# Tuning a nanobody against a Clostridium ASCH domain-containing protein

The target, a Clostridium ASCH domain-containing protein: MVHTMRLQEKYFDLIRLNRKIIEVRLNDTKRKSLSINDIIIFFKMSNHSESIKVSVDKITKFSSFKCLLSQIDIKDLGISKKDKNVFLQELSSIYSSADEKQLGVLGIKFHILD

The starting nanobody, numbered sequentially along the chain: QVQLVESGGGLVQAGGSLRLSCAASGRTSSIFAVGWFRQAPGKEREFVAAIYLRSGLTYYADSVKGRFTISRDNAKNTVYLQMNSLKPEDTAVYYCAAGRRGSGDSGDEDDYQYWGQGTQVTVSS

Co-folded model of the target and the binder:
Amino acid sequence: MVHTMRLQEKYFDLIRLNRKIIEVRLNDTKRKSLSINDIIIFFKMSNHSESIKVSVDKITKFSSFKCLLSQIDIKDLGISKKDKNVFLQELSSIYSSADEKQLGVLGIKFHILD
Amino acid sequence: QVQLVESGGGLVQAGGSLRLSCAASGRTSSIFAVGWFRQAPGKEREFVAAIYLRSGLTYYADSVKGRFTISRDNAKNTVYLQMNSLKPEDTAVYYCAAGRRGSGDSGDEDDYQYWGQGTQVTVSS
Repeated sequence: MVHTMRLQEKYFDLIRLNRKIIEVRLNDTKRKSLSINDIIIFFKMSNHSESIKVSVDKITKFSSFKCLLSQIDIKDLGISKKDKNVFLQELSSIYSSADEKQLGVLGIKFHILD
Repeated sequence: QVQLVESGGGLVQAGGSLRLSCAASGRTSSIFAVGWFRQAPGKEREFVAAIYLRSGLTYYADSVKGRFTISRDNAKNTVYLQMNSLKPEDTAVYYCAAGRRGSGDSGDEDDYQYWGQGTQVTVSS
């Protein structure tokens, strides 16, 4: 199955450089359809001129973004330890705490196809 | 049910400015994000800008970054798109759209459940 996902430019660039190998999303209806070996085509939020094709290696469910960050290697997200709280604040600007509690969150591990 | 009505479109000379408004009515408390999309004749509809109403977080397409500003007035249930330094390439029907949930995919039309009828913007050279 093929999925499309949009990323902020900074995270798109980190995937292209193979420095980010885990994406984090709310476990909403759209993400519940993801399976291991599915293909994700990433685009920048700002334009569709570039894409990165990846294959899903692992999908892990967590009760919260904070729980996720305590259990995965933060470098695999493409961020440094010093930016952990800034990253959590960014996620809270995108996702409501009510949805986080109700749906949970996913860590999606992948590798670049090419 | 949410209804969205765009206004503020029109004809403007290149280099000019327009401000679009998107007024929401109905169950407006269910709206988490508002986006602007545009469609030129014979082209696919494309993302322009989005704002998350609670946090004020904004995103812009590269083609409009630095020229367009999205903003909100939550008391009036209205989102604005200030368009400066307009170019003929900005000519399109502009749609506002509202989504009920943050997704990380703000530029994806599938994340917006409610759509306005659109307002024409024409930029003459």

All structures and binding effects here are computed, not measured.

## Step 1: p.Tyr52Lys, p.Ser55Arg

In the binder's CDR2, Tyr52 rests against target Ile94, and Ser55 hydrogen-bonds to the backbone of target Ser93. With these replacements, predicted binding gets much worse, so the starting sequence remains the working design. No reliable pose emerges. Long, positively charged side chains may suit this partly hydrophobic helix poorly.

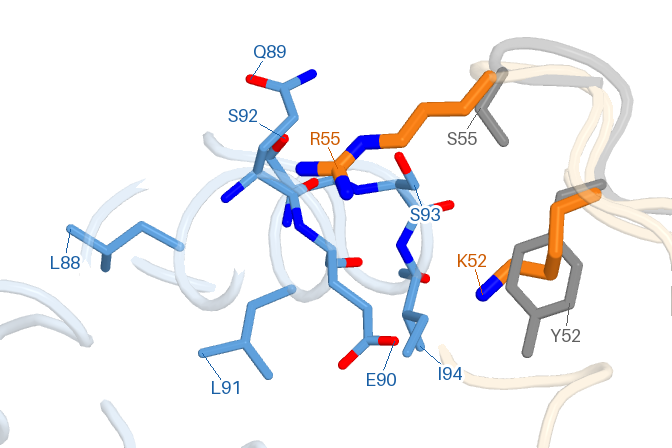
Binder replacements p.Tyr52Lys and p.Ser55Arg, overlaid on the earlier pose, with old side chains gray, new ones orange and target Leu88 to Ile94 blue. In every panel, a dashed line is a polar contact in that particular model; the description keeps to bonds found in a majority of the models.

## Step 2: p.Tyr52Asn, p.Gly104Arg, p.Asp105Tyr, p.Asp108Asn

Tyr52 contacts target Ile94. In CDR3, Gly104 grazes the target, Asp105 binds the backbone of target Arg6 and forms salt bridges with target Arg25, Lys30 and Arg31, and Asp108 pairs with that lysine. Predicted binding deteriorates sharply, and the set is dropped. The model cannot place the binder with confidence. Removing acids and adding arginine beside a basic patch is a plausible cause.

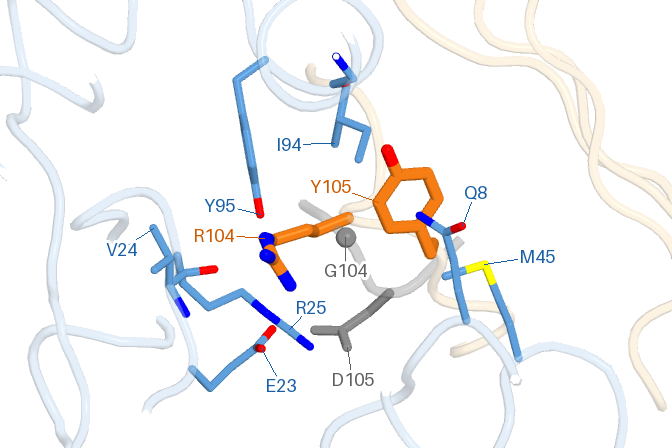
Binder p.Asp105Tyr and p.Gly104Arg, overlaid on the earlier pose near target Arg25, Ile94 and Tyr95.

## Step 3: p.Leu57Phe, p.Tyr59Phe, p.Gly102Arg, p.Ser103Lys

In CDR2, Leu57 touches target Ser93, and Tyr59 touches target Gln8 and Met45. In CDR3, Gly102 skims the surface, while the Ser103 backbone hydrogen-bonds to target Arg31 and Tyr95. These replacements are likely very detrimental to binding and are discarded. The pose becomes uncertain, perhaps because the new positive charges approach target Lys30 and Arg31.

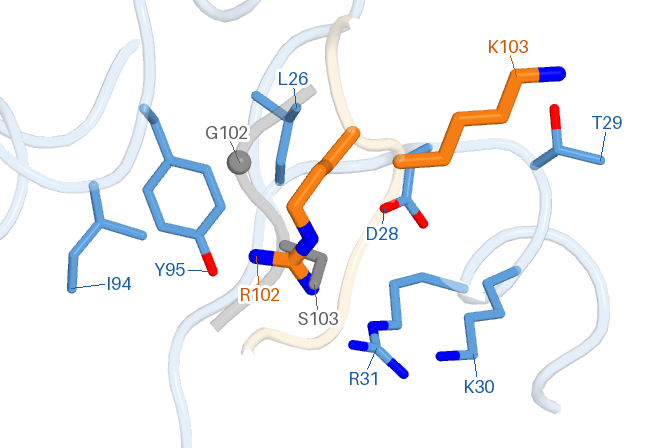
Binder p.Ser103Lys and p.Gly102Arg, overlaid on the earlier pose near target Lys30, Arg31 and Tyr95.

## Step 4: p.Phe32Thr, p.Asp105Phe

Phe32, in CDR1, lies against target Ile94, Tyr95 and Ser96, while Asp105 engages the basic patch. The pair greatly weakens predicted binding and is not kept. No dependable complex is modelled. The lost carboxylate is a likely cause, since phenylalanine cannot form salt bridges.

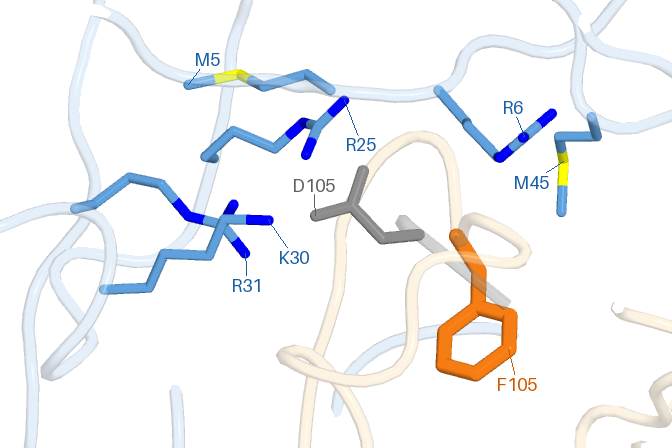
Binder p.Asp105Phe near target Arg6, Arg25, Lys30 and Arg31.

## Step 5: p.Tyr52Ile, p.Arg101Tyr, p.Ser103Asn, p.Ser106Glu

Tyr52 meets target Ile94, and Ser103 bonds to target Arg31 and Tyr95. Also in CDR3, Arg101 touches target Leu26 and pairs with target Asp99, while Ser106 brushes target Met45. Here, predicted binding stays about where it was, as does the working design.

Ile52 preserves the hydrophobic contact, Asn103 keeps the backbone bond to target Arg31, and Glu106 remains peripheral. Tyr101 gives up the salt bridge, which may therefore be dispensable.

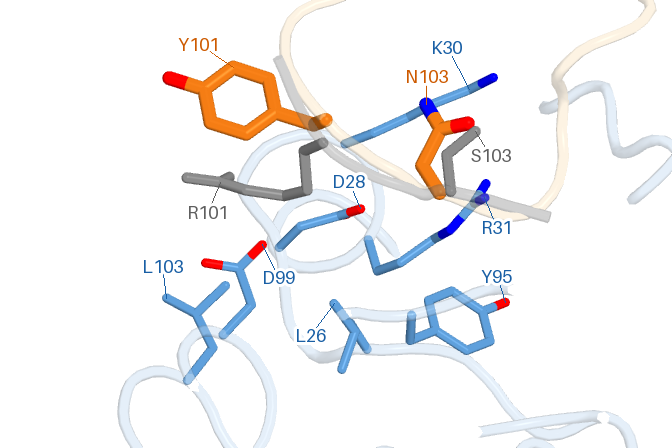
Binder p.Ser103Asn and p.Arg101Tyr near target Leu26, Arg31, Tyr95 and Asp99.

## Step 6: p.Gly104Gln, p.Asp111Glu

Gly104 only skims target residues including Arg25, Ile94 and Tyr95. Asp111, further along CDR3, pairs with target Lys30. Predicted binding improves greatly, and this becomes the working design.

Gln104 fits against those skimmed residues and hydrogen-bonds to target Tyr95 and the backbone of target Val24. Glu111 keeps the lysine bridge, which binder Asp110 joins as Asp108 leaves, and Ser103 loses its backbone bonds. Filling empty space with a hydrogen-bonding side chain probably helps, although neither replacement is tested alone.

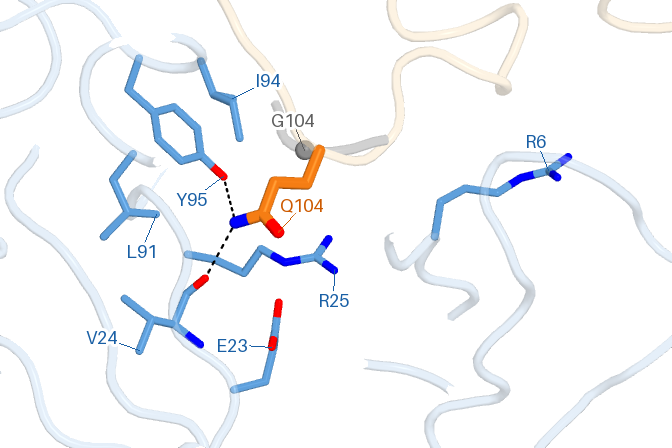
Binder p.Gly104Gln among target Val24, Arg25, Ile94 and Tyr95.

## Step 7: p.Ser55Ala, p.Arg101His

Ser55 bonds to the backbone of target Ser93. Arg101 lies along target Leu26 and Leu103 and pairs with target Asp99. The replacements are likely neutral for binding and are not adopted.

Ala55 retains contact without the hydrogen bond, and His101 hardly reaches the aspartate. Both lost interactions seem expendable, though a new bond from binder Tyr59 to target Gln8 may compensate.

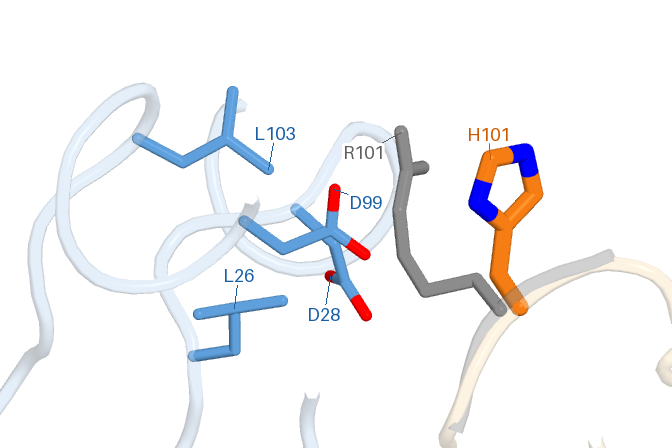
Binder p.Arg101His near target Leu26, Asp99 and Leu103.

## Step 8: p.Ser55Ala, p.Tyr59Phe, p.Gln104Ile, p.Ser106Ile

Ser55 bonds to target Ser93, and Gln104 to target Val24 and Tyr95. Tyr59 touches target Gln8 and Met45, and Ser106 grazes that methionine. This set strongly weakens predicted binding and is dropped.

All the new side chains touch the target, with both isoleucines against its Met45, but the hydrogen bonds from positions 55 and 104 disappear. Since Ala55 was tolerated in step 7, losing the glutamine's amide is the stronger suspect.

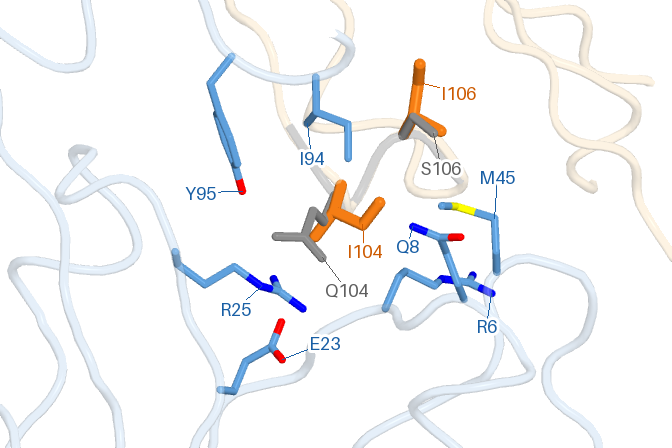
Binder p.Gln104Ile and p.Ser106Ile near target Arg25, Met45, Ile94 and Tyr95.

## Step 9: p.Tyr52Leu, p.Leu57Pro, p.Tyr59Phe, p.Gly107Val

Tyr52, Leu57 and Tyr59 contact target Ile94, Ser93 and Gln8/Met45, respectively. Gly107, in CDR3, skims target Arg6 and Met45. With this combination, predicted binding gets much worse, so the working design stands.

Leu52 and Pro57 keep their partners and Val107 makes firmer contact, but Phe59 loses target Gln8. Binder Gln104 loses its bond to target Val24, and Phe32 loses contacts too. Proline and valine may distort their loops.

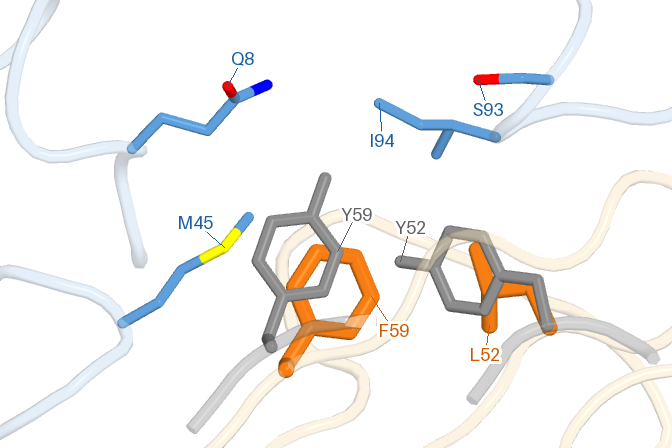
Binder p.Tyr59Phe and p.Tyr52Leu near target Gln8, Met45, Ser93 and Ile94.

## Step 10: p.Phe32Asn, p.Tyr52Phe

Phe32 touches target Ile94 and Ser96, and Tyr52 shares that isoleucine. Predicted binding improves over the working design, and both replacements carry forward.

Phe52 keeps the contact, while Asn32 makes no lasting one. Binder Arg54 now touches target Ser96 and bonds to the backbone of target Ser92. Removing bulk may let CDR2 settle against the helix.

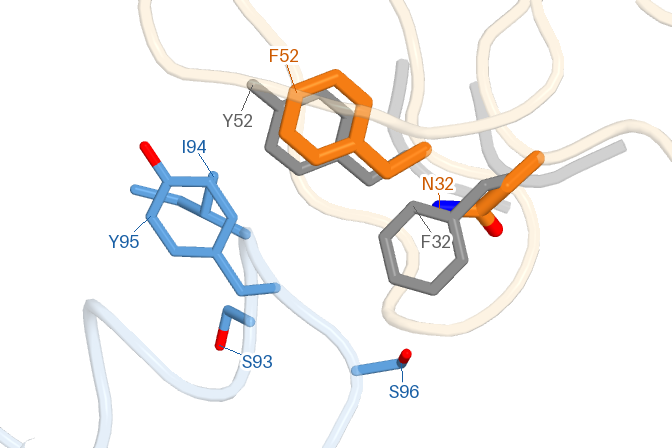
Binder p.Tyr52Phe and p.Phe32Asn beside target Ser93 to Ser96.

## Step 11: p.Arg54Asn, p.Asp105Glu

Arg54, in CDR2, engages target Ser92 and Ser96. Asp105 bonds to the backbone of target Arg6 and pairs with target Arg25 and Arg31. The replacements are likely very detrimental to binding and are discarded.

Asn54 loses contact. Glu105 reaches target Met5 and keeps its other partners except Arg31, while binder Gln104 loses its bond to target Val24. The longer acid may push the loop out of position.

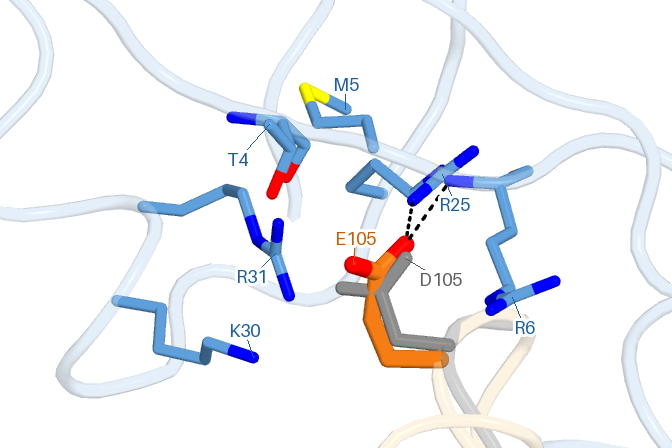
Binder p.Asp105Glu near target Met5, Arg6, Arg25 and Arg31.

## Step 12: p.Arg54Trp, p.Tyr59Val

Arg54 contacts target Ser92 and Ser96, and Tyr59 leans on target Met45. The pair weakens predicted binding and is not kept.

Trp54 retains the backbone bond and spreads across target Ser93 to Ser96, while Val59 still reaches the methionine. The contacts do not explain the decline.

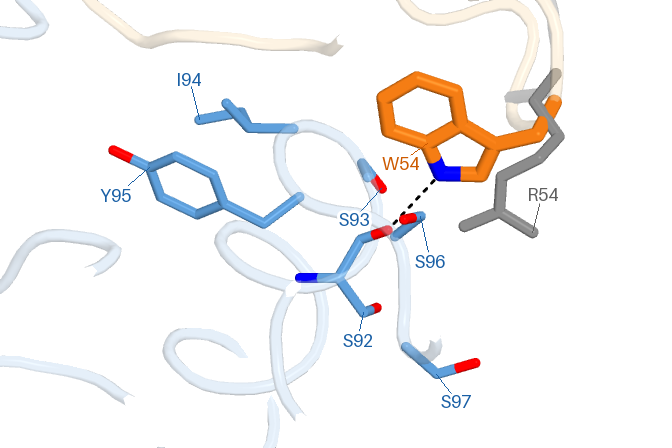
Binder p.Arg54Trp beside target Ser92 to Ser97.

## Step 13: p.Asp105Ser, p.Glu111Asp

Asp105 pairs with target Arg25 and Arg31, and Glu111 with target Lys30. For this pair, predicted binding gets much worse, and it is dropped. No trustworthy pose remains. The starting design docks with Asp111, so the charge lost at 105 is the likelier cause.

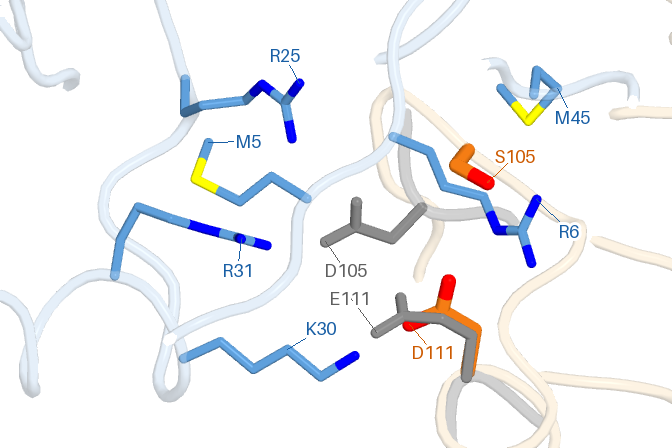
Binder p.Asp105Ser and p.Glu111Asp, overlaid on the earlier pose near target Arg25, Lys30 and Arg31.

## Step 14: p.Gln104Ile, p.Asp105Ser

Gln104 bonds to target Val24 and Tyr95, and Asp105 holds target Arg6, Arg25 and Arg31. Predicted binding deteriorates steeply, leaving the working design in place. The binder's placement is unresolved, probably because neighbouring polar anchors vanish together.

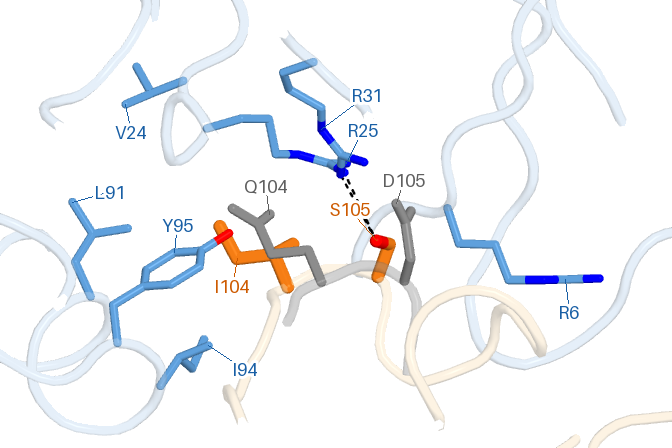
Binder p.Gln104Ile and p.Asp105Ser near target Val24, Arg25, Arg31 and Tyr95.

## Step 15: p.Ala33Ser, p.Gly99Ala, p.Arg100Leu, p.Ser106Ala

Ala33 in CDR1 and Gly99 and Arg100 in CDR3 make no lasting target contact, while Ser106 grazes target Met45. These replacements are likely beneficial for binding, and all enter the working design.

Ala106 settles against the methionine, and the other new residues stay off the target. Binder Arg101 gains contact with target Leu26 and Leu103, while Arg54 leaves target Ser96. Better hydrophobic fit or altered loop shape could be responsible.

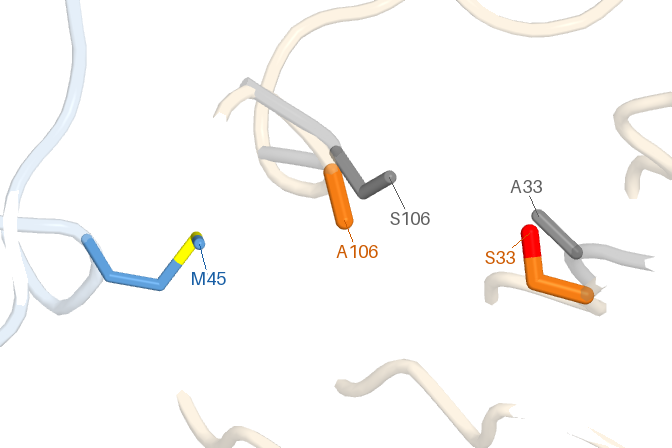
Binder p.Ser106Ala and p.Ala33Ser, shown with target Met45.

## Step 16: p.Asn32Thr, p.Leu57Met, p.Gly102Gln, p.Asp105Glu

Asn32 and Gly102 graze target Ile94, Leu57 rests on target Ser93 and Ile94, and Asp105 holds the basic patch. The set greatly weakens predicted binding and is discarded.

Glu105 keeps the salt bridges, and Gln102 adds bonds to the helix backbone. However, Thr32 drifts clear, Met57 loses target Ser93, and binder Arg101 leaves the target's leucines. Larger residues may displace CDR3 despite their new contacts.

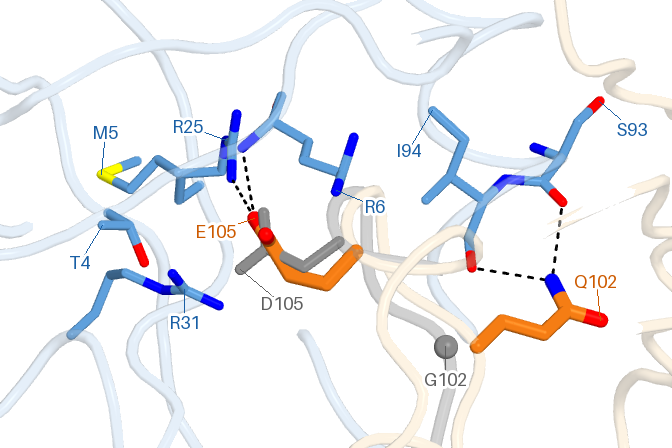
Binder p.Asp105Glu and p.Gly102Gln near target Arg25, Arg31, Ser93 and Ile94.

## Step 17: p.Arg54Phe, p.Ser55Thr, p.Ser103Met, p.Asp105Glu

Arg54 bonds to the backbone at target Ser92 and Tyr95, and Ser55 at target Ser93. Ser103 skims target Arg31, which pairs with Asp105. With these replacements, predicted binding gets much worse, so none is kept. No convincing pose is found. Glu105 recurs from earlier declines, but the others may contribute.

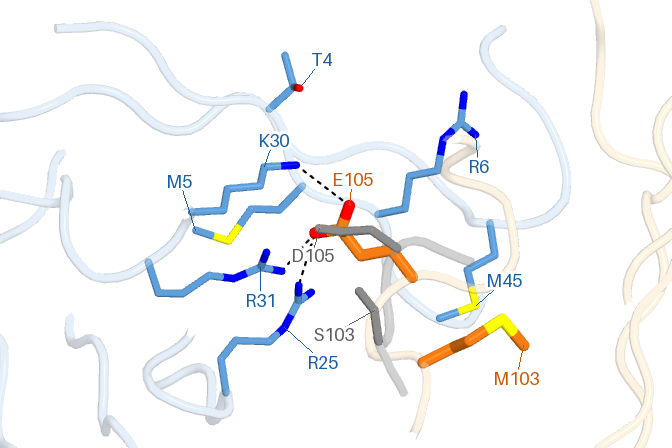
Binder p.Asp105Glu and p.Ser103Met near target Arg6, Arg25 and Arg31.

## Step 18: p.Ser55Met, p.Glu111Asn

Ser55 bonds to target Ser93, and Glu111 pairs with target Lys30. Predicted binding holds roughly steady, and the working design is unchanged.

Met55 keeps contact without the hydrogen bond. Asn111 and binder Asp110 both let go of the lysine, but binder Asp108 switches to it from target Arg6. The loop's acids seem able to cover for one another at this lysine.

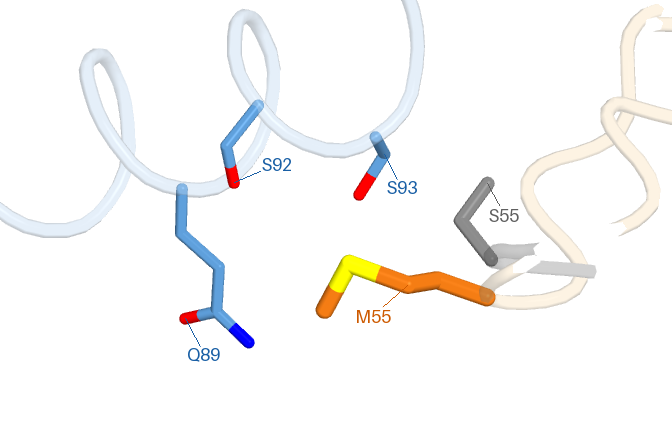
Binder p.Ser55Met near target Gln89, Ser92 and Ser93.

## Step 19: p.Phe52Asn, p.Asp105Gln

Phe52 rests on target Ile94, and Asp105 holds target Arg6, Arg25 and Arg31. The replacements are likely very detrimental to binding and are dropped.

Asn52 trades hydrophobic contact for bonds to the backbone of target Ser93 and Ile94. Gln105 touches only target Met5. A neutral amide apparently cannot stand in for the carboxylate, though either replacement could matter.

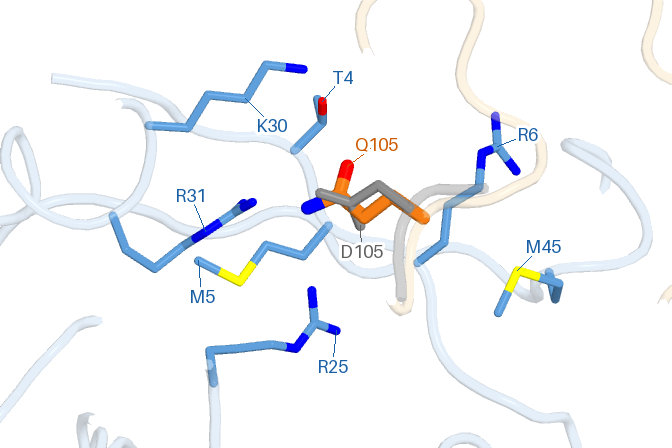
Binder p.Asp105Gln near target Met5, Arg6, Arg25 and Arg31.

## What the predictions favor

The best design comes from step 15 and combines the replacements of steps 6, 10 and 15. It has a confidently modelled interface and is predicted to bind far better than the start.

Final sequence: QVQLVESGGGLVQAGGSLRLSCAASGRTSSINSVGWFRQAPGKEREFVAAIFLRSGLTYYADSVKGRFTISRDNAKNTVYLQMNSLKPEDTAVYYCAAALRGSQDAGDEDEYQYWGQGTQVTVSS

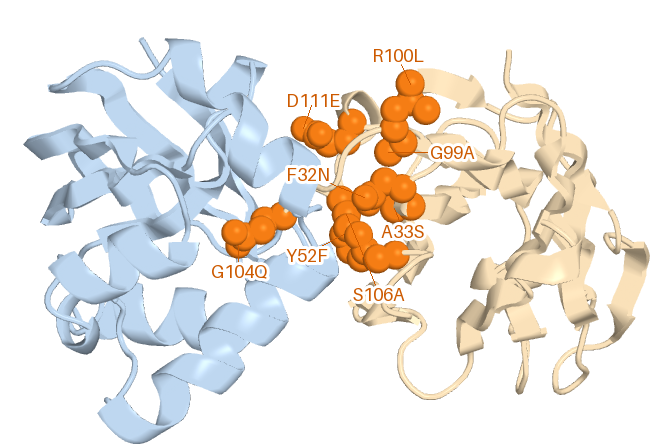
The final complex, with the target pale blue, the binder pale orange and side chains that differ from the start as orange spheres.

The predictions favor an acidic CDR3 facing the target's basic patch. Binder Asp105 appears central, bonding to the backbone of target Arg6 and pairing with target Arg25 and Arg31. Every variant replacing it fares far worse, even with glutamate, though always alongside other changes. Next door, Gln104 supplies both bulk and hydrogen bonds to target Val24 and Tyr95. Binder Asp108, Asp110 and Glu111 serve target Arg6 and Lys30 more flexibly.

Target Ile94 seems to want a hydrophobic partner such as binder Phe52, supported by Leu57, with Arg54 bonding to the nearby target backbone. Target Met45 is met by binder Tyr59 and the small Ala106, and framework Asp62 bonds to target Ser46 and Asn47. Binder positions 55 and 101 tolerate some variety.

The predictions argue against positive charge at binder positions 102 to 104, isoleucine at 104, lysine or asparagine at 52, and replacing Tyr59 or Asp105, although each of these is seen only in combination with other replacements.